Client: The target is an ACT domain-containing protein from the Asgard group, and the site is an exposed strand edge beside a helix. What chemical problem does that pose?

Consultant: A strand edge offers backbone groups that need hydrogen-bond partners in register, while the neighboring surface mixes greasy and charged side chains. A binder has to pay for the water it displaces from both. All structures and binding outcomes here are predictions from modeled complexes, not measurements.

Client: Here is the target sequence: MHRRREAISVAGLTKGMIADVKKQQQIRLPDELFNNPNLEGMKAAMVIYFENSGEIRLIPMMRDGGARVRLEVEKVNPALMQTMTRLFKQHDLKVLFTTGFCYEQNRCIYEVYFAADSLEKKEKDIRDTISEIPGLYNSEFEILTIGAEW

And the starting minibinder: LPLPYRFELKLLKSPDDDDDDDDDDDEDRYIFEMLIITEEENGEKRKLVRFKLIVNKDTGEQYWELISEEDLN

A model of the two together, with the target as the first chain:
Amino acid sequence: MHRRREAISVAGLTKGMIADVKKQQQIRLPDELFNNPNLEGMKAAMVIYFENSGEIRLIPMMRDGGARVRLEVEKVNPALMQTMTRLFKQHDLKVLFTTGFCYEQNRCIYEVYFAADSLEKKEKDIRDTISEIPGLYNSEFEILTIGAEW
Amino acid sequence: LPLPYRFELKLLKSPDDDDDDDDDDDEDRYIFEMLIITEEENGEKRKLVRFKLIVNKDTGEQYWELISEEDLN
Repeated sequence: MHRRREAISVAGLTKGMIADVKKQQQIRLPDELFNNPNLEGMKAAMVIYFENSGEIRLIPMMRDGGARVRLEVEKVNPALMQTMTRLFKQHDLKVLFTTGFCYEQNRCIYEVYFAADSLEKKEKDIRDTISEIPGLYNSEFEILTIGAEW
Repeated sequence: LPLPYRFELKLLKSPDDDDDDDDDDDEDRYIFEMLIITEEENGEKRKLVRFKLIVNKDTGEQYWELISEEDLN
């Protein structure tokens, strides 16, 4: 018989592991992790490598597609933040991670990783909105395909 | 801020998050949290900043207001 509609969440501060990647070039997530209600409906994980620090983040995805927007701008200003926030809300884009790097007085990189359902149907509108951002030196919109490598 | 620096940005609250019915109809209000990361001689320095962005809907004028600033190391 099925459980009630609500699952009881079992909370803990942390769980850890040390993966042996030398033999397999893979990290297997433990089965116990997938019993966690917080990961219910997980369809994939976004893998982000931080070239500045060497950090790797795995972020669960509850949607069937993901993407990265990379902007090169003079500065991260209010108009940019407002435009991006409206874009995410308008298209039901789930922001997974937002980061940036300002390396000269008038030069910053701004990156957003997000997940969305039916992303291919939204691509044109997203690109059009990005193209309207004032002060862009460059923009990249990259759809991240499940299973594709860097 | 000294250059170069990295940051991570998080939206904590937007106009669509109606926790409070007192929002001003002629303004959009956003709360952001920014983690600022700089490389210094003795390691990374991290600063956590929360700020409010207020946008006038009629004119597009924008204001920043610092909410808090915390050195993390």

How do they meet?

Consultant: The binder's first strand pairs with the target's edge, with binder Tyr5, Phe7 and Leu9 hydrogen-bonding through their backbones to target Cys102, Gly100 and Thr98. Its other strands face the target helix running from Pro78 to Lys89.

Client: What does F7Y do in the first strand?

Consultant: By the model, the variant is about as likely to bind as the parent sequence. The ring keeps target Val76, Thr99 and Gly100, trades Tyr110 for Phe101 and Cys102, and uses its new hydroxyl to reach the backbone of Ile109. That hydrogen bond may only repay the cost of taking the hydroxyl out of water. Phe7 stays.

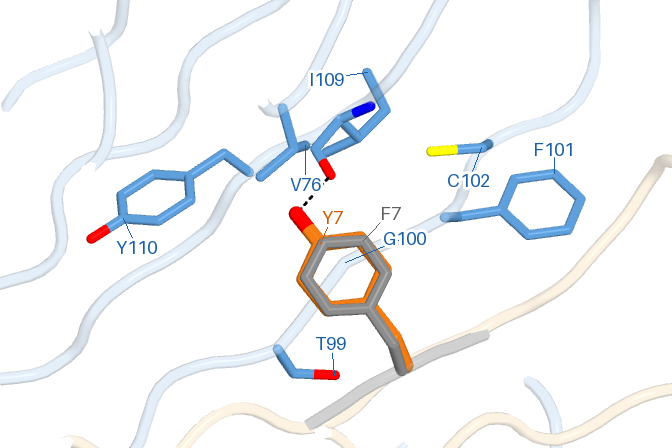
F7Y with target Val76, Gly100, Ile109 and Tyr110, showing the old side chain in gray, the new in orange and target residues in blue. The close-ups each come from a single predicted structure, whose polar contacts are dashed; some don't hold up in repeat predictions, and the text doesn't count them.

Client: And D17E, in the acidic loop?

Consultant: The predicted chance of binding hardly moves. Binder Asp17 forms a salt bridge with target Lys89; the longer glutamate makes no lasting contact, but binder Asp16 takes over the bridge. Neighboring acids seem able to cover for one another, and Asp17 is kept.

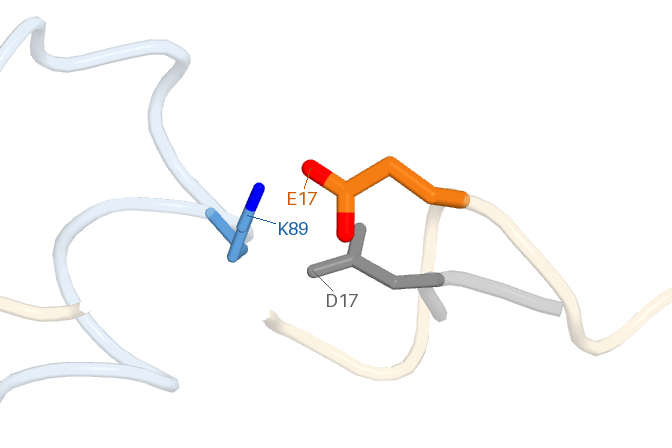
D17E with target Lys89.

Client: What about Y5E+Q62R+W64K, in the first and fourth strands?

Consultant: That variant is far less likely to bind, and the model finds no reliable arrangement for the complex. In the parent sequence, Tyr5 rests on target Cys102, Gln62 on Pro78 and Ala79, and Trp64 on Pro78 and Met81. Putting charges against these largely nonpolar surfaces is plausibly costly, though no single substitution can be blamed. None is kept.

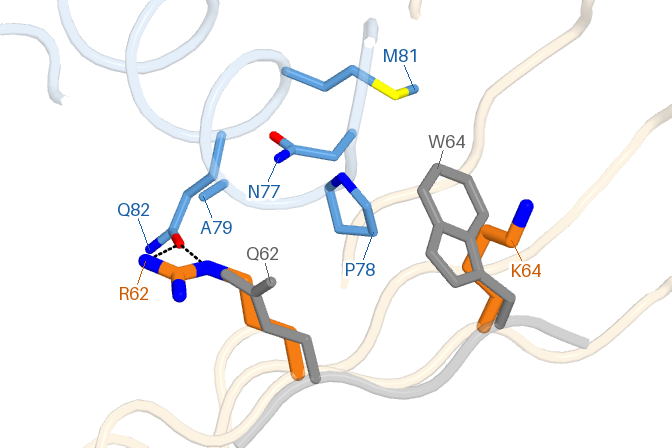
Q62R+W64K with target Pro78, Ala79 and Met81.

Client: How does Y30F fare in the second strand?

Consultant: The model rates binding about equally likely. Without its hydroxyl, the ring still touches target Thr85 but lets go of Gln82, which binder Leu53 picks up. The hydroxyl looks dispensable, but removing it earns nothing, so Tyr30 remains.

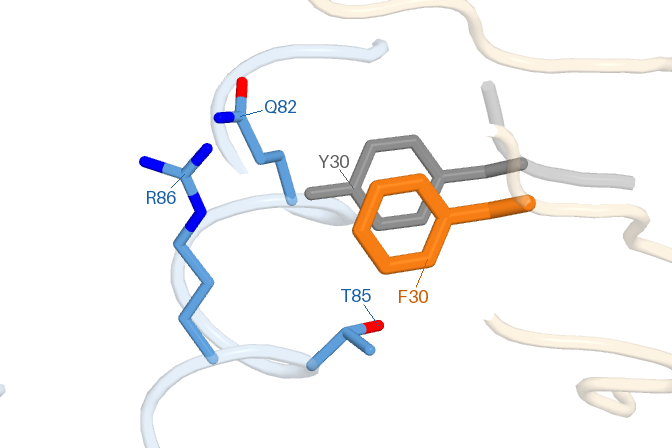
Y30F with target Gln82 and Thr85.

Client: And Y5I+E8T+L11M, all in the first strand?

Consultant: Predicted binding becomes much less likely, with no dependable placement of the binder. The substitutions remove the ring beside target Cys102, take away the charge that pairs binder Glu8 with target Arg57, and alter the leucine against target Thr85. Their effects cannot be separated here, and the parent sequence stands.

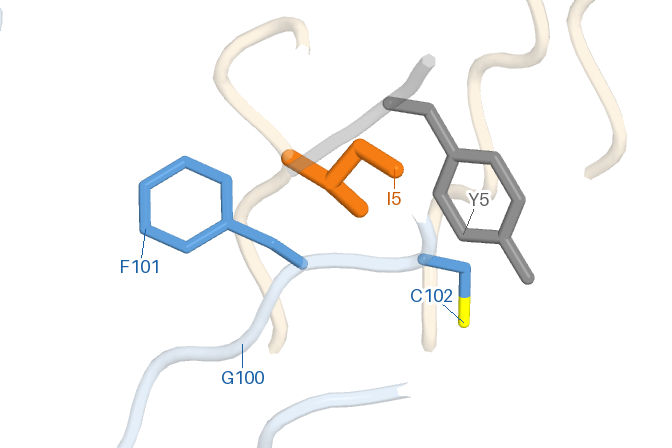
Y5I with target Gly100, Phe101 and Cys102.

Client: What happens with E8D alone?

Consultant: The model makes it far less likely to bind and cannot settle on a complex. Binder Glu8 reaches target Arg57 while lying against Phe97. Aspartate has the same charge but is one methylene shorter, so I infer that reach and contact with the ring matter. It is also a poorer strand former. Glu8 stays.

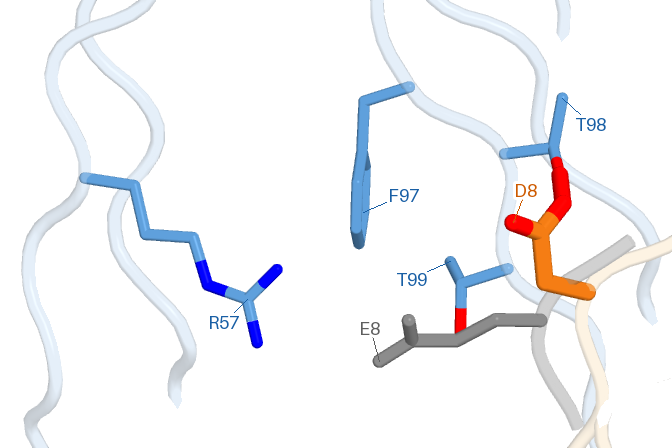
E8D with target Arg57 and Phe97.

Client: And L9M, next door?

Consultant: It leaves the modeled likelihood of binding essentially unchanged. Methionine keeps leucine's contacts with target Met81 and Thr98, including the backbone pairing, although binder Phe51 slips off Met81. A flexible hydrophobic chain of similar size apparently serves as well, and Leu9 is retained.

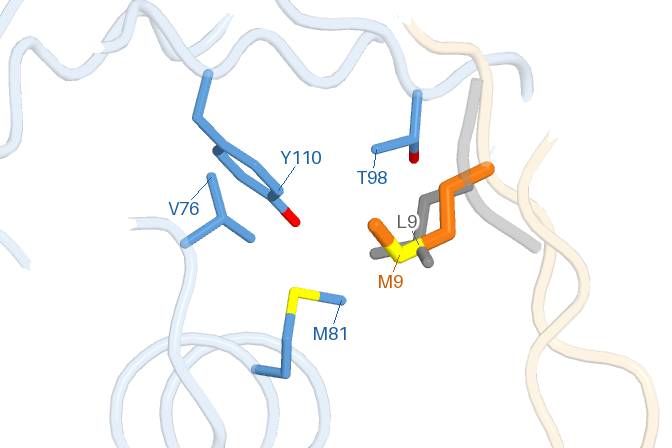
L9M with target Met81 and Thr98.

Client: What does E8N give?

Consultant: A variant much less likely to bind, by the model. Asparagine hydrogen-bonds to target Thr99 but loses both the Arg57 salt bridge and the Phe97 contact, and binder Phe7 loses its hold on Thr99. As with aspartate, a short side chain seems unable to do glutamate's job, so it is dropped.

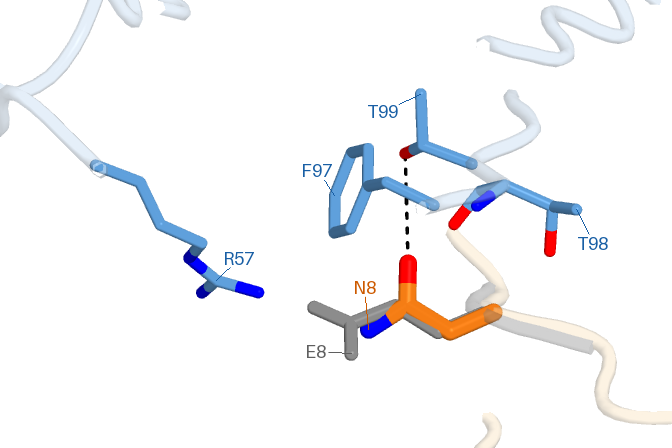
E8N with target Arg57, Phe97 and Thr99.

Client: How about Y5F+Y30K+F51H, across three strands?

Consultant: The predicted chance of binding falls sharply. Phe5 preserves tyrosine's contacts with target Cys102. Binder Lys30, however, leaves target Gln82 and Thr85, and His51 no longer reaches Met81. Losing hydrophobic cover over the helix is the likelier cause, though neither substitution is isolated. The set is discarded.

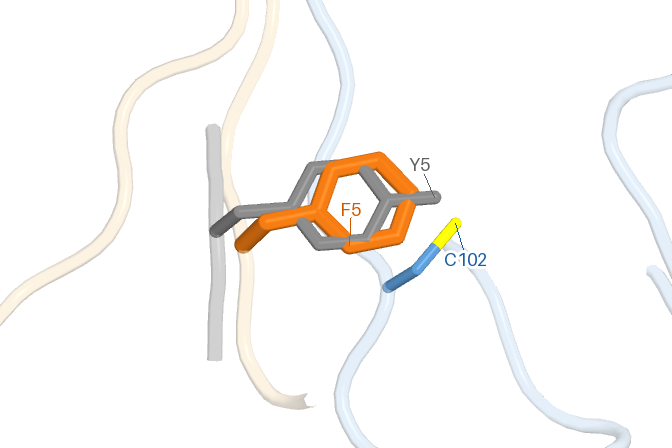
Y5F with target Cys102.

Client: And Q62W in the fourth strand?

Consultant: Binding is predicted to be about as likely as before. Tryptophan touches target Pro78 but gives up glutamine's contact and backbone hydrogen bond with Ala79, while binder Trp64 comes off Pro78 and Met81. The two bulky rings may compete for space, with one partly replacing the other. It is not adopted.

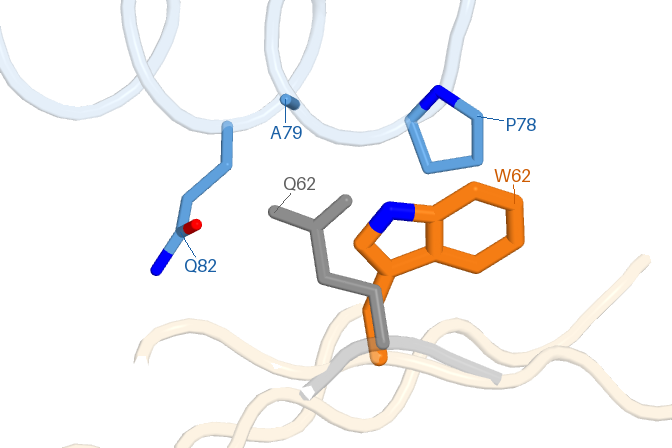
Q62W with target Pro78 and Ala79.

Client: What does Y5I do by itself?

Consultant: It makes binding far less likely in the model. The backbone still pairs with target Cys102, but the side-chain contact disappears, and binder Arg6 loses target Asn52 and Phe101. Isoleucine suits strands well, so the missing ring probably matters as a flat cover for Cys102. Tyr5 stays.

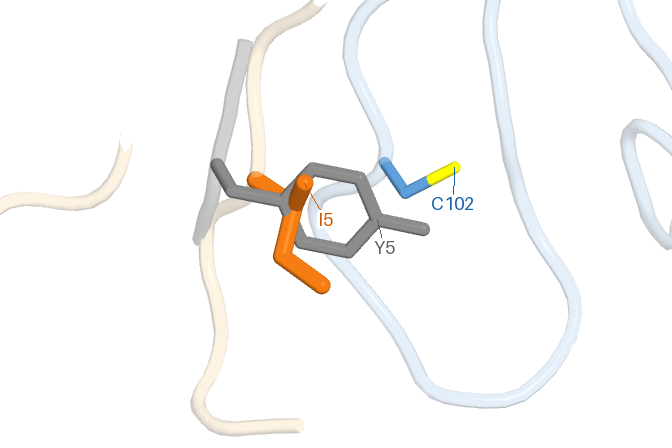
Y5I with target Cys102.

Client: And L3H+E8Y+F51Q, in the opening loop and the first and third strands?

Consultant: This variant is less likely to bind, a clear but smaller predicted drop. Binder His3 keeps leucine's contacts, adds target Tyr103 and hydrogen-bonds to the Glu104 backbone. Tyr8 lies against target Phe97 and Thr99 without the Arg57 bridge, and Gln51 loses Met81. The new contacts apparently fail to offset the lost ones, so none of these carries forward.

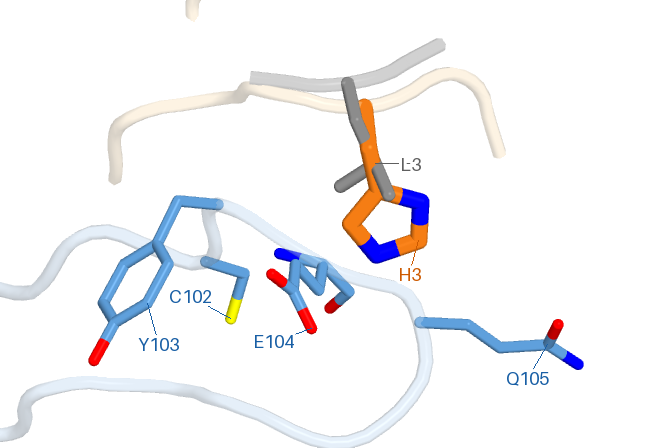
L3H with target Cys102, Tyr103, Glu104 and Gln105.

Client: What about W64F in the fourth strand?

Consultant: The model finds it more likely to bind. Phenylalanine keeps tryptophan's contacts with target Pro78 and Met81 and adds Asn77. Elsewhere, binder Phe32 gains target Thr85 and Asp16 bridges to Lys89, while Phe7 leaves Tyr110 and Tyr30 leaves Gln82. The smaller ring may fit the start of the helix more snugly. This becomes the parent sequence.

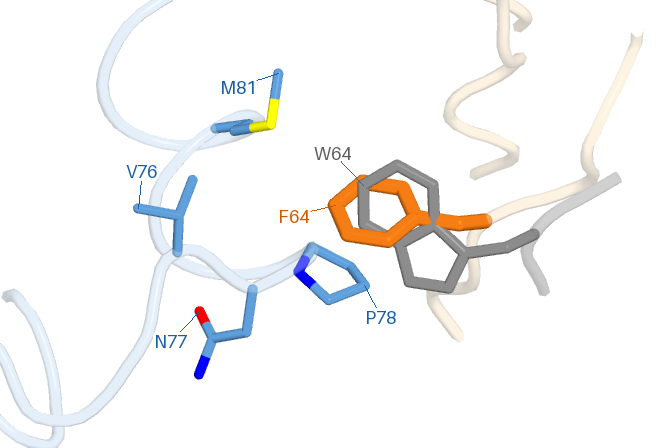
W64F with target Asn77, Pro78 and Met81.

Client: On that background, how does E8Y+F32L+Q62F do?

Consultant: It is much less likely to bind, and the model offers no trustworthy complex. The variant removes the acid facing target Arg57, shrinks the ring against Met81 and Thr85, and puts a ring beside Pro78 and Ala79. Losing Glu8 fits the earlier declines, but the other substitutions may contribute. The parent sequence is unchanged.

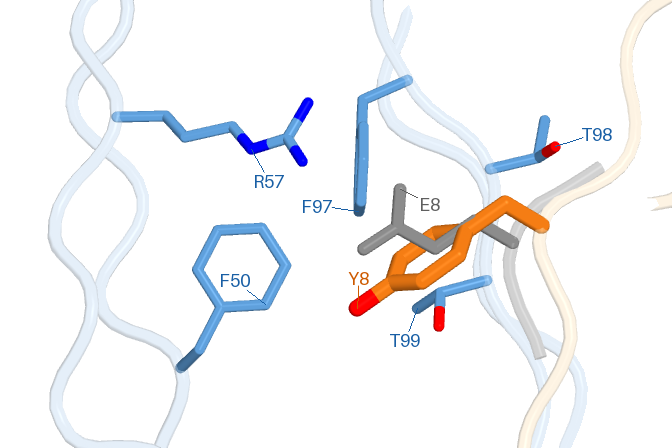
E8Y with target Arg57 and Phe97.

Client: And D21E+V55I+Q62P, in the acidic loop and the third and fourth strands?

Consultant: Together they raise the predicted likelihood of binding. Position 21 has no persistent target contact with either acid. Binder Ile55 touches target Gln82, as valine does, with a little more hydrocarbon. Pro62 keeps target Pro78 and exchanges Ala79 for Gln82, and the backbone of binder Gly60 gains a hydrogen bond to Gln82, although Phe51 leaves Met81. Proline may stiffen this stretch in a useful shape, but the credit belongs to the set, which becomes the parent sequence.

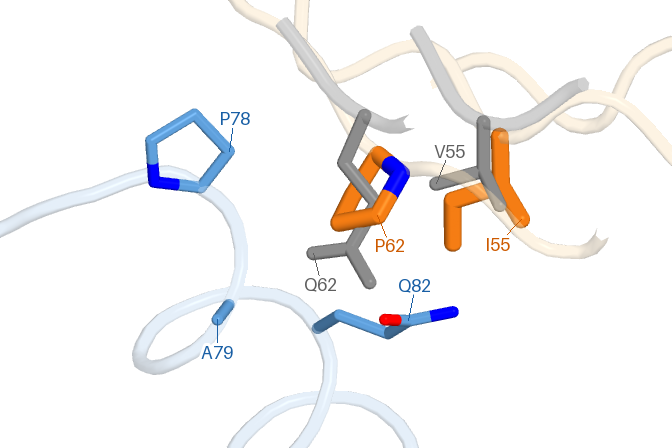
V55I+Q62P with target Pro78, Ala79 and Gln82.

Client: What does Y5P+L9Y+F64L do, in the first and fourth strands?

Consultant: By the model, binding is far less likely, and no convincing complex emerges. Proline at binder position 5 lacks both the ring and the backbone NH available for pairing with target Cys102. Tyr9 may crowd target Met81 and Thr98, and Leu64 removes the aromatic face beside Asn77, Pro78 and Met81. Any of these could hurt, and none is kept.

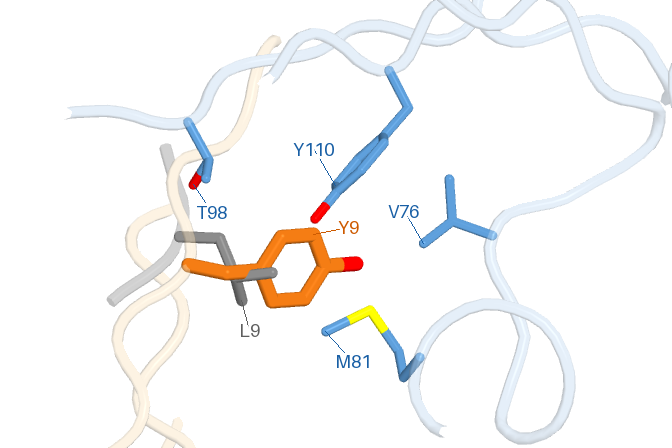
L9Y with target Met81 and Thr98.

Client: Which design is best overall?

Consultant: The one carrying D21E+V55I+Q62P+W64F. It is predicted to be far more likely to bind than the starting design, and its interface is modeled with confidence.

Its sequence is: LPLPYRFELKLLKSPDDDDDEDDDDDEDRYIFEMLIITEEENGEKRKLVRFKLIINKDTGEPYFELISEEDLN

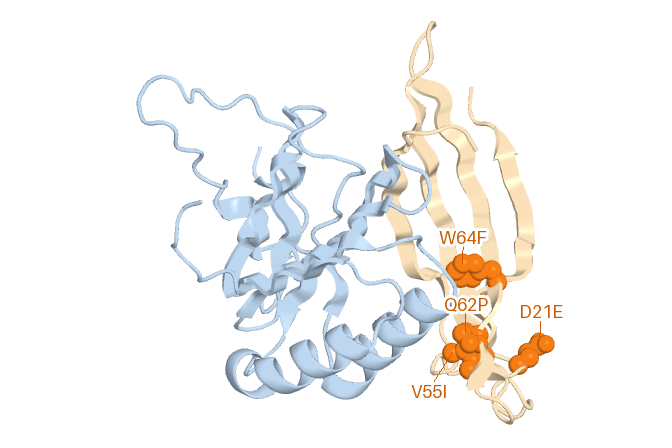
The final complex, with the target in pale blue, the binder in pale orange and side chains that differ from the start as orange spheres.

Client: So what does this target want from a binder?

Consultant: The predictions favor a strand paired with target Thr98, Gly100 and Cys102. Along it, they favor an aromatic at binder position 5 over Cys102, phenylalanine or tyrosine at 7, glutamate at 8 to reach Arg57 across Phe97, and leucine or methionine at 9 beside Met81.

Against the target helix, they favor a mostly hydrophobic face: binder rings at 30 and 32 near Thr85 and Met81, phenylalanine over tryptophan at 64, and Ile55 with Pro62 near Gln82, though that pair appears only together with D21E. An acid in the binder's loop can meet target Lys89, and its exact position seems flexible.

They disfavor shortening Glu8 or replacing the ring at 5 with isoleucine. Less certainly, since the evidence comes from combined substitutions, they argue against putting charged or polar side chains in place of the binder's rings at 30, 51 and 64.